# Substitutions in an antibody Fv against Trypanosoma dynein light chain roadblock

The target is roadblock, a light chain of the dynein motor complex, from Trypanosoma. Its site combines a helix near the N terminus with a neighbouring, largely polar loop.

Target sequence: MTSERVESVLELITYTKGVAGAVVCNRNGEPIRDSFQDLDRNRAVAYSNMAADLARDAALLFSADESLDAVRVRSLNNEIIIKCHEEFLLVVIQELTK

Starting Fv: VH: QVQLQQSAAELARPGASVKMSCKASGYTSTVLVIHWIKQRPGQGLEWIGYIVIQTGEAEYNQKFRDKTTLTADKSSSTAYMQLSSLTSEDSAVYYCARLRFKYRQFEYWGQGTLVTVSA VL: QAVVTQESALTTSPGETVTLTCRSSTGAVTTGHWVNWVQEKPDHLFTGLIGGTSHRVPGVPARFSGSLIGDKAALTITGAQTEDEAIYFCALGYNHRWVFGGGTKLTVL

Here is the predicted structure of the unmutated complex.
């Protein structure tokens, strides 16, 4: 996935109503790109680490011949969507009241 | 290189509507976010809103919500702004500008469309 | 609604360093505002200079730099040139919404 394609995906997602942020990371939880402010890098790292752990564990719920596609985690005010794509994870943070 | 070409000046009467265009060309990005900005003579800039050409998603400054309608034609990479119920306060130059996602830069600006509202 | 305030006018000389400032009525200016600086030259010629506080638009001369100083954003022109005579606007972004300042007329004598 090229850096320009990752940037375009993040741009479109960021302009979707309700989206508070997005991160692309690898399966080891290392962030590659994010939509956060430069000073908010710690959020990108935290979401990437959590997403990698959740995706690894959630994949164990399915058989070896079925690939995990996504994990959705919902709280009272937010939803976090982890979309699995080859060696990458796309993490989207969505505010449910906005 | 991105270029933004705006439509010609408009002369209109109070109460009428005008629709202006902003055609983007020369870009390599698959996403274009076009912002609209108003400049009255001797005054600063007022942000009107934006549209994402590829999706039609738009957002407005509350001041302009009842005045303006933003639309887009993805196939021609053209954004449109319609001004309704014109008054003398709408006489201004209107700019479109492309906001680059990396660093959120107002990188390229159109040449402006002059709107003159006179009885 | 936030009000963004700039000096109305500044005068400098060729070769001098001049700093323009940008203040928000709602509090300190931060990197979360994605500060932009835009230049207007005669006949309504607008050119983006800086976005994301300090990142020059490609092709903008290195003498233009952006920063945060205290609670304000700043545009510094190091070694001003006669062609830098223009009106300079700052813009502050938040949640995809923008507010422009009133502009600073820079005169280079």
């Amino acid at each position: 996935m090229t850096s320009e394609r990752v940037e375009s995906v993040l741009e479109l997602i960021t302009y979707t109503k309700g989206v508070a942020g997005a991160v692309v990371c690898n399966r080891n939880g290392e962030p590659i790109r994010d939509s956060f402010q430069d000073l908010d890098r710690n959020r990108a790292v935290a979401y990437s680490n959590m997403a990698a752990d959740l995706a690894r564990d959630a994949a164990l719920l399915f058989s070896a011949d079925e690939s995990l596609d996504a994990v959705r985690v919902r709280s009272l005010n937010n939803e976090i969507i982890i979309k699995c794509h080859e060696e990458f994870l796309l993490v989207v943070i969505q505010e449910l009241t906005k | 290189q991105v270029q933004l070409q705006q439509s010609a000046a408009e002369l209109a009467r109070p109460g009428a509507s005008v629709k202006m265009s902003c055609k983007a060309s020369g870009y390599t990005s698959t996403v274009l976010v076009i912002h609209w900005i108003k400049q009255r003579p001797g005054q600063g800039l007022e942000w009107i809103g934006y549209i994402v050409i590829q999706t039609g998603e738009a957002e407005y400054n509350q001041k302009f919500r009842d005045k303006t309608t933003l639309t887009a034609d993805k196939s021609s990479s053209t954004a449109y702004m319609q001004l309704s119920s014109l008054t003398s306060e709408d006489s201004a130059v209107y700019y479109c500008a492309r906001l680059r996602f990396k660093y959120r830069q107002f990188e390229y600006w159109g040449q402006g469309t002059l709107v003159t509202v006179s009885a | 609604q936030a009000v963004v305030t700039q000096e109305s006018a500044l005068t400098t000389s060729p070769g001098e360093t001049v700093t323009l400032t940008c203040r928000s009525s709602t509090g300190a200016v931060t990197t979360g505002h994605w500060v932009n600086w835009v230049q207007e030259k005669p006949d309504h010629l607008f050119t983006g200079l800086i976005g994301g506080t300090s990142h020059r638009v490609p092709g903008v001369p290195a003498r233009f730099s952006g920063s945060l100083i205290g609670d304000k954003a700043a545009l510094t022109i190091t070694g001003a040139q006669t062609e830098d005579e223009a009106i300079y606007f700052c813009a502050l972004g938040y949640n995809h919404r923008w507010v422009f300042g009133g502009g600073t007329k820079l005169t280079v004598l």

Binder residues are marked HC (heavy chain) or LC (light chain) and numbered sequentially along each chain. All structures and changes in binding described here are computed, not measured. Each step modifies the incumbent, the best design so far.

## HC T30I, HC V33Y and LC G32I

HC Thr30 hydrogen-bonds to target Ser8, HC Val33 rests against target Tyr15, and LC Gly32 grazes target Gln37. Substituting all three greatly weakens predicted binding. No reliable pose emerges, so crowding by the larger side chains is only a possible explanation.

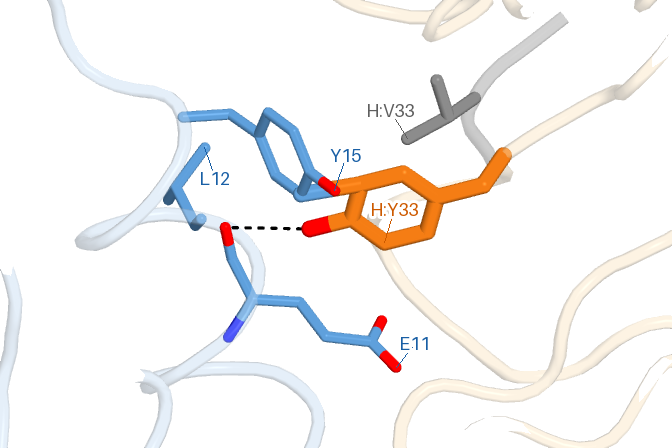
HC V33Y beside target Glu11, Leu12 and Tyr15, with the old side chain gray, the new one orange and the target's residues blue. Only one of the repeated predictions is pictured each time, with dashes for its possible hydrogen bonds; some don't hold up in repeat predictions, and the text doesn't count them.

## HC Y50D and HC V52Y

HC Tyr50 and Val52 both lie against target Tyr15. The sequence containing these substitutions is predicted to bind far more loosely. Its placement is uncertain, but a charge and added bulk may both be unwelcome beside the target's ring.

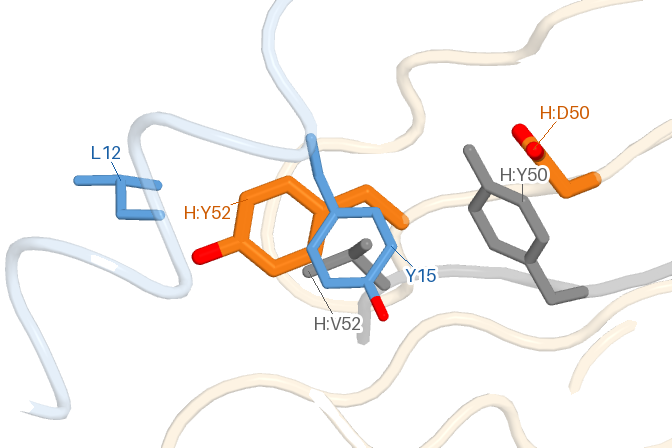
HC V52Y and Y50D with target Leu12 and Tyr15.

## HC V33W, HC V52T and HC F101T

HC Val33 and Val52 contact target Tyr15, while HC Phe101 covers target Leu10, Glu11 and Thr14. With these substitutions, the modelled interaction is severely undermined. The complex has no dependable geometry; plausibly, tryptophan overfills one space while threonine underfills that of the phenyl ring.

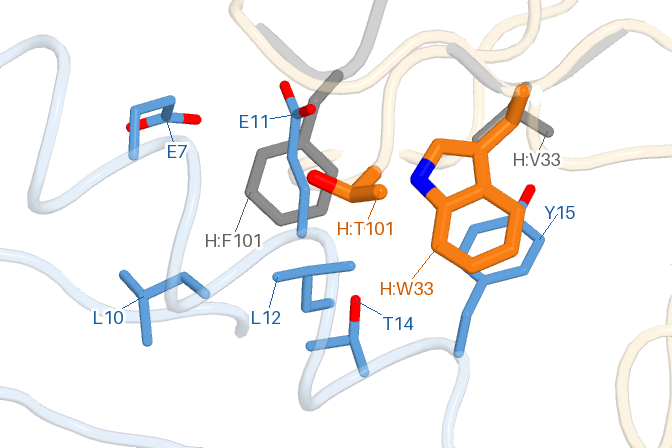
HC F101T and V33W with target Leu10, Glu11, Thr14 and Tyr15.

## HC S29A, HC F101V and LC G32F

HC Ser29 brushes target Ser8 and Glu11, HC Phe101 lies on the helix, and LC Gly32 skims target Gln37. Against the incumbent, the variant ranks far lower for predicted binding. Lost aromatic packing may contribute, although there is no trustworthy pose to confirm this.

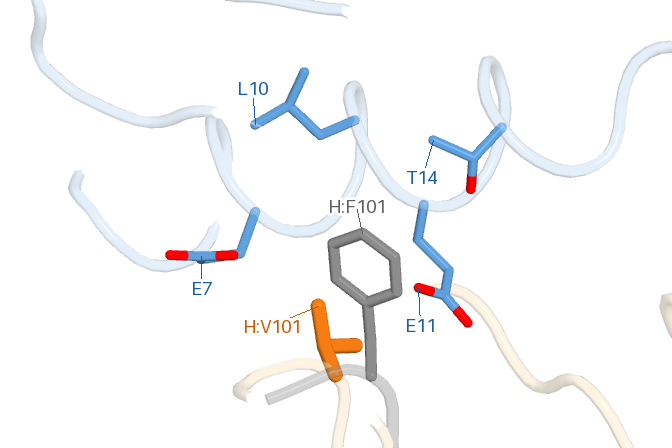
HC F101V with target Glu7, Leu10, Glu11 and Thr14.

## HC Y50F and HC F101Y

This step removes a hydroxyl from HC Tyr50, which meets target Tyr15, and adds one to HC Phe101 on the helix. The pair weakens predicted binding. HC Phe50 retains its packing, while HC Tyr101 keeps target Leu10 and Glu11 but loses Thr14. Either hydroxyl change could be responsible.

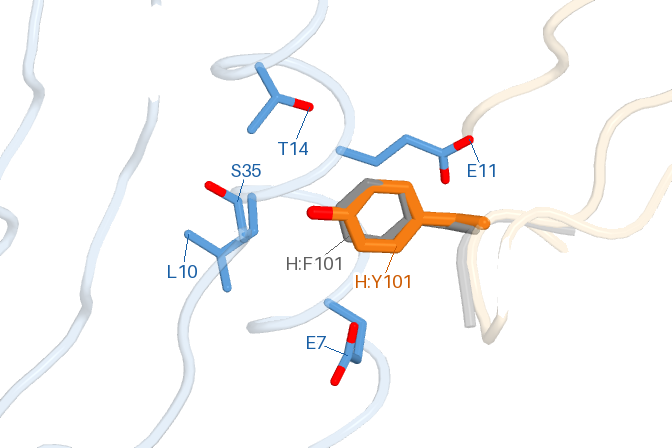
HC F101Y with target Glu7, Leu10, Glu11, Thr14 and Ser35.

## HC T55I, HC E57V and HC K102P

HC Thr55 lightly touches target Leu12, HC Glu57 grazes target Tyr15 and Lys17, and HC Lys102 has no stable partner. The substituted sequence is predicted to bind more tightly and becomes the incumbent.

HC Pro102 now sits against target Ser35, HC Ile55 still grazes target Leu12, and HC Val57 makes no lasting contact. Elsewhere, HC His35 gains a hydrogen bond to target Tyr15, and target Ser8 bonds to HC Ser29 and the HC Thr30 backbone instead of that threonine's side chain. HC Val31 loses its packing against target Glu11, as does HC Val52 against target Tyr15. Proline may stiffen CDR-H3 in a suitable shape, but its contribution is not isolated.

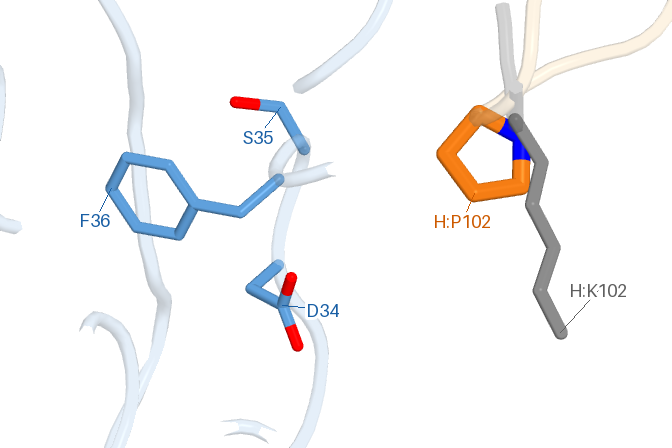
HC K102P with target Asp34, Ser35 and Phe36, the old binder overlaid on the new pose.

## HC V33W and HC H35F

HC Val33 packs against target Tyr15, and HC His35 hydrogen-bonds to it. These substitutions sharply undermine the computed interaction. No credible pose results; phenylalanine cannot supply the hydrogen bond, and the larger rings may exclude the tyrosine.

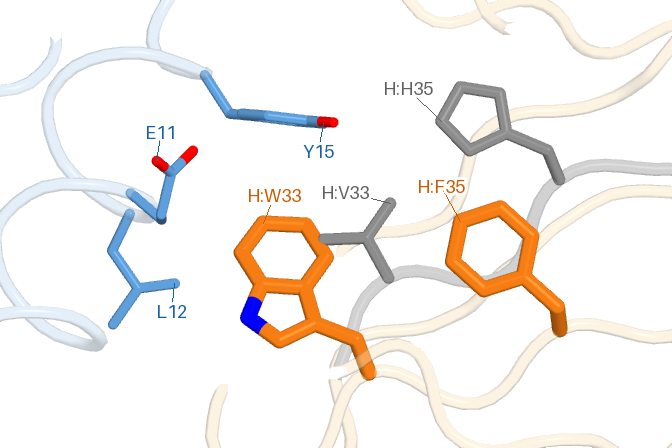
HC V33W and H35F with target Glu11, Leu12 and Tyr15.

## HC V33L and HC R98P

In the incumbent, HC Val33 meets target Tyr15 and HC Arg98 forms a salt bridge with target Glu11. The variant ranks far below it for predicted binding and cannot be placed reliably. Proline removes the charge and may distort the base of CDR-H3, so leucine itself need not be at fault.

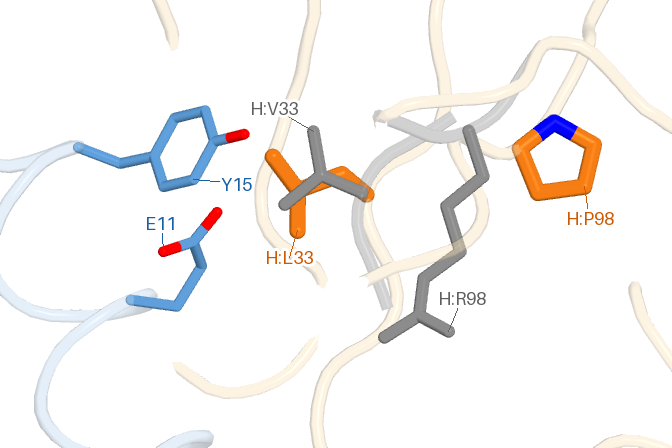
HC V33L and R98P with target Glu11 and Tyr15.

## HC V33Y and LC W34L

HC Val33 supports target Tyr15, while LC Trp34 lies against target Gln37. Replacing both greatly weakens predicted binding. The pose is again unresolved, perhaps because helix and loop contacts are disturbed together.

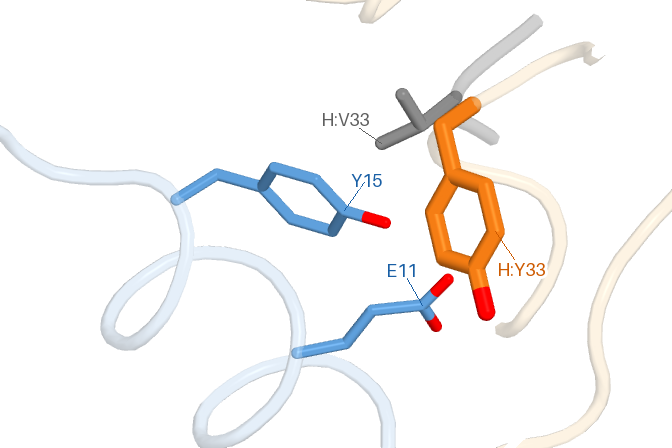
HC V33Y with target Glu11 and Tyr15.

## LC S54I and LC Y94I

Neither LC Ser54 nor LC Tyr94 touches the target consistently. The sequence containing both isoleucines is predicted to bind more tightly and is carried forward. Neither new side chain makes a steady contact at this stage, so the contacts do not explain the gain.

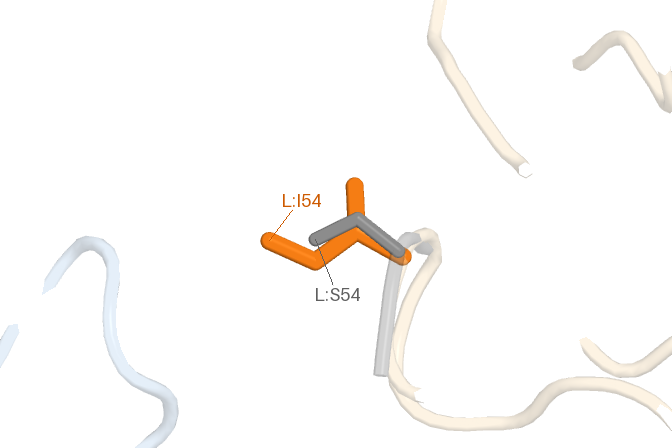
LC S54I, with no target residue near enough to draw.

## HC Y103H and LC G32S

HC Tyr103 packs against target Gln37 and Asp38 and hydrogen-bonds to the latter; LC Gly32 now lacks a regular partner. With these substitutions, the modelled interaction is undermined. HC His103 only grazes target Asp38, and LC Ser32 brushes target Gln37. LC His55 gains a hydrogen bond to target Asp38, while the HC Thr30 backbone loses its bond to target Ser8. Histidine probably lacks tyrosine's reach.

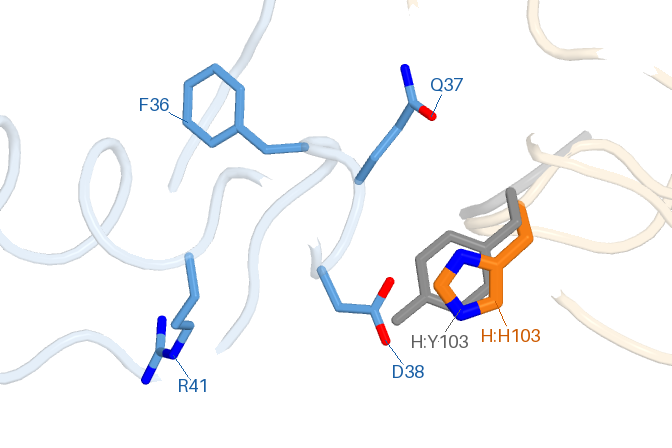
HC Y103H with target Phe36, Gln37, Asp38 and Arg41.

## HC Y103D and LC H96L

HC Tyr103 engages target Gln37 and Asp38, while LC His96 hydrogen-bonds to target Thr14 and Tyr15 and packs against the latter. Against the incumbent, the variant ranks lower for predicted binding. HC Asp103 disengages, possibly repelled by the acidic loop, and LC Leu96 keeps the packing without the hydrogen bonds.

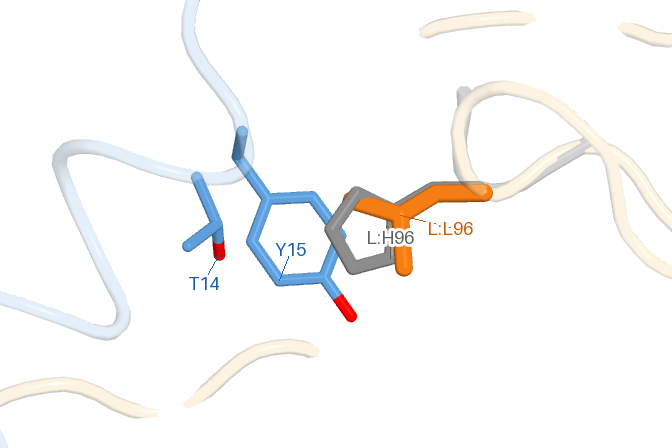
LC H96L with target Thr14 and Tyr15.

## HC Y103H and LC H33Y

HC Tyr103 holds target Gln37 and Asp38, whereas LC His33 has no persistent contact. Substituting them weakens predicted binding. LC Tyr33 gains a backbone hydrogen bond to target Gln37, but HC His103 scarcely reaches target Asp38. Along the helix, HC Val31, Val52 and Ile55 gain packing, while hydrogen bonds from HC Ser29, Thr30 and His35 disappear. The new contacts apparently do not offset the losses.

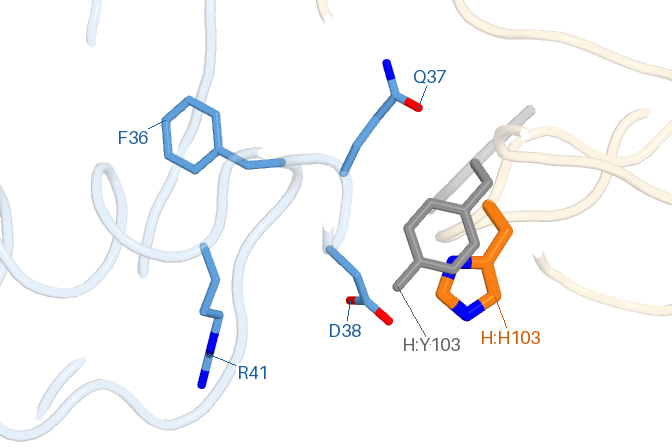
HC Y103H beside target Phe36, Gln37, Asp38 and Arg41.

## HC Q105S and LC G32S

Neither HC Gln105 nor LC Gly32 has a stable target contact. The sequence containing both serines is predicted to bind more tightly and becomes the incumbent. Neither serine engages the target steadily, but LC Thr31 gains packing against target Gln37 and Asp40 and a hydrogen bond to the latter. HC Arg98 loses its salt bridge, and HC Tyr103 its packing against target Gln37. The benefit seems indirect, perhaps through resettling of the binder's loops.

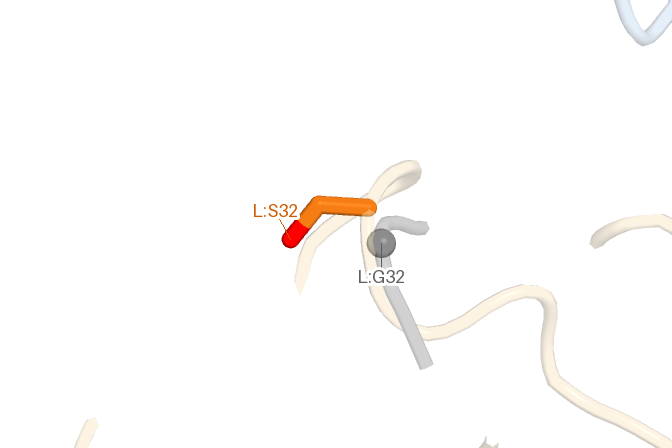
LC G32S, with no target residue close enough to show.

## HC Y50I and HC R104K

HC Tyr50 lies against target Tyr15, and HC Arg104 skims target Thr14. These substitutions severely undermine the computed interaction. HC Ile50 still meets target Tyr15, while HC Lys104 has no steady contact. Hydrogen bonds from HC Thr28, HC His35 and LC His96 to target Glu4, Tyr15 and Thr14, respectively, are lost, although the HC Arg98 salt bridge and HC Tyr103 packing against target Gln37 return. The native tyrosine may help align the helix for those bonds.

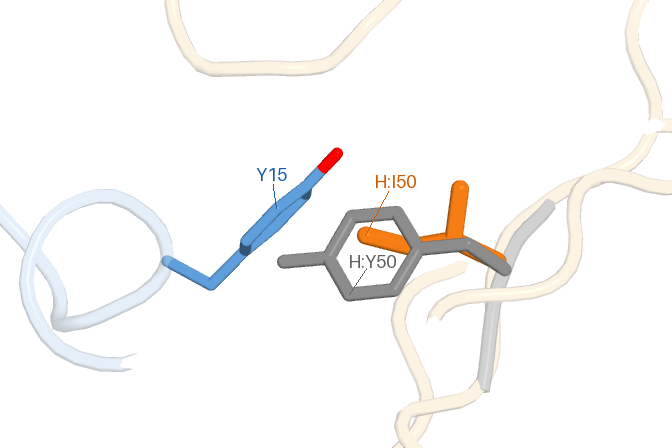
HC Y50I with target Tyr15.

## HC E59D and HC F101Y

HC Glu59 has no regular partner, while HC Phe101 now covers target Glu7, Leu10, Glu11 and Ser35. The variant ranks below the incumbent for predicted binding. HC Asp59 remains unengaged, and HC Tyr101 keeps the packing and adds a hydrogen bond to the target Asp34 backbone. However, HC Thr28 and Thr30 lose their bonds to the helix, and HC Pro102 loses its packing against target Ser35. Accommodating the hydroxyl may cost contacts, consistent with the earlier step containing HC F101Y.

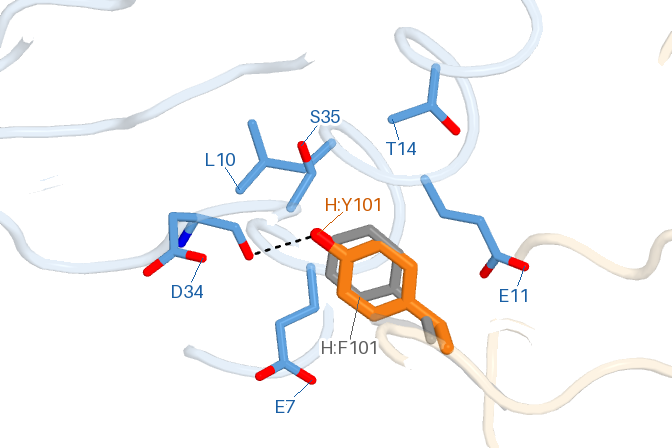
HC F101Y with target Glu7, Leu10, Glu11, Asp34 and Ser35.

## The resulting design and the target's preferences

The best design carries HC T55I, E57V, K102P and Q105S with LC G32S, S54I and Y94I. Its predicted binding is far better than that of the starting Fv, and its interface is modelled with confidence.

Final Fv: VH: QVQLQQSAAELARPGASVKMSCKASGYTSTVLVIHWIKQRPGQGLEWIGYIVIQIGVAEYNQKFRDKTTLTADKSSSTAYMQLSSLTSEDSAVYYCARLRFPYRSFEYWGQGTLVTVSA VL: QAVVTQESALTTSPGETVTLTCRSSTGAVTTSHWVNWVQEKPDHLFTGLIGGTIHRVPGVPARFSGSLIGDKAALTITGAQTEDEAIYFCALGINHRWVFGGGTKLTVL

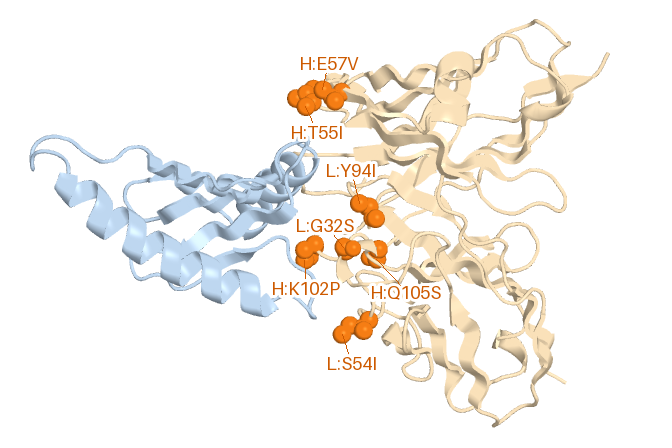
The final complex, with the target pale blue, the binder pale orange and side chains that differ from the start as orange spheres.

Because substitutions always come in groups, preferences at single positions are inferred. On the helix, the predictions favor surrounding target Tyr15 with a small valine at HC 33, a tyrosine at HC 50 and hydrogen-bonding histidines at HC 35 and LC 96, the latter also holding target Thr14. Small polar residues at HC 28 to 30 bond to target Glu4 and Ser8, and HC Val31 covers target Ser8 and Leu12. Phenylalanine at HC 101 spans helix and loop, joining HC Pro102 against target Ser35.

On the loop, they favor a long hydrogen-bond donor, HC Tyr103, at target Asp38 and a broad ring, LC Trp34, against target Phe36 and Gln37. LC Thr31 and Thr53 supply hydrogen bonds, and in the final model LC Ile54 lies against target Asp38 and Leu39.

The predictions disfavor variants that enlarge HC 33, replace HC Tyr50, shrink or hydroxylate HC Phe101, or shorten HC Tyr103. They favor keeping these central residues and varying peripheral positions that initially make little or no contact.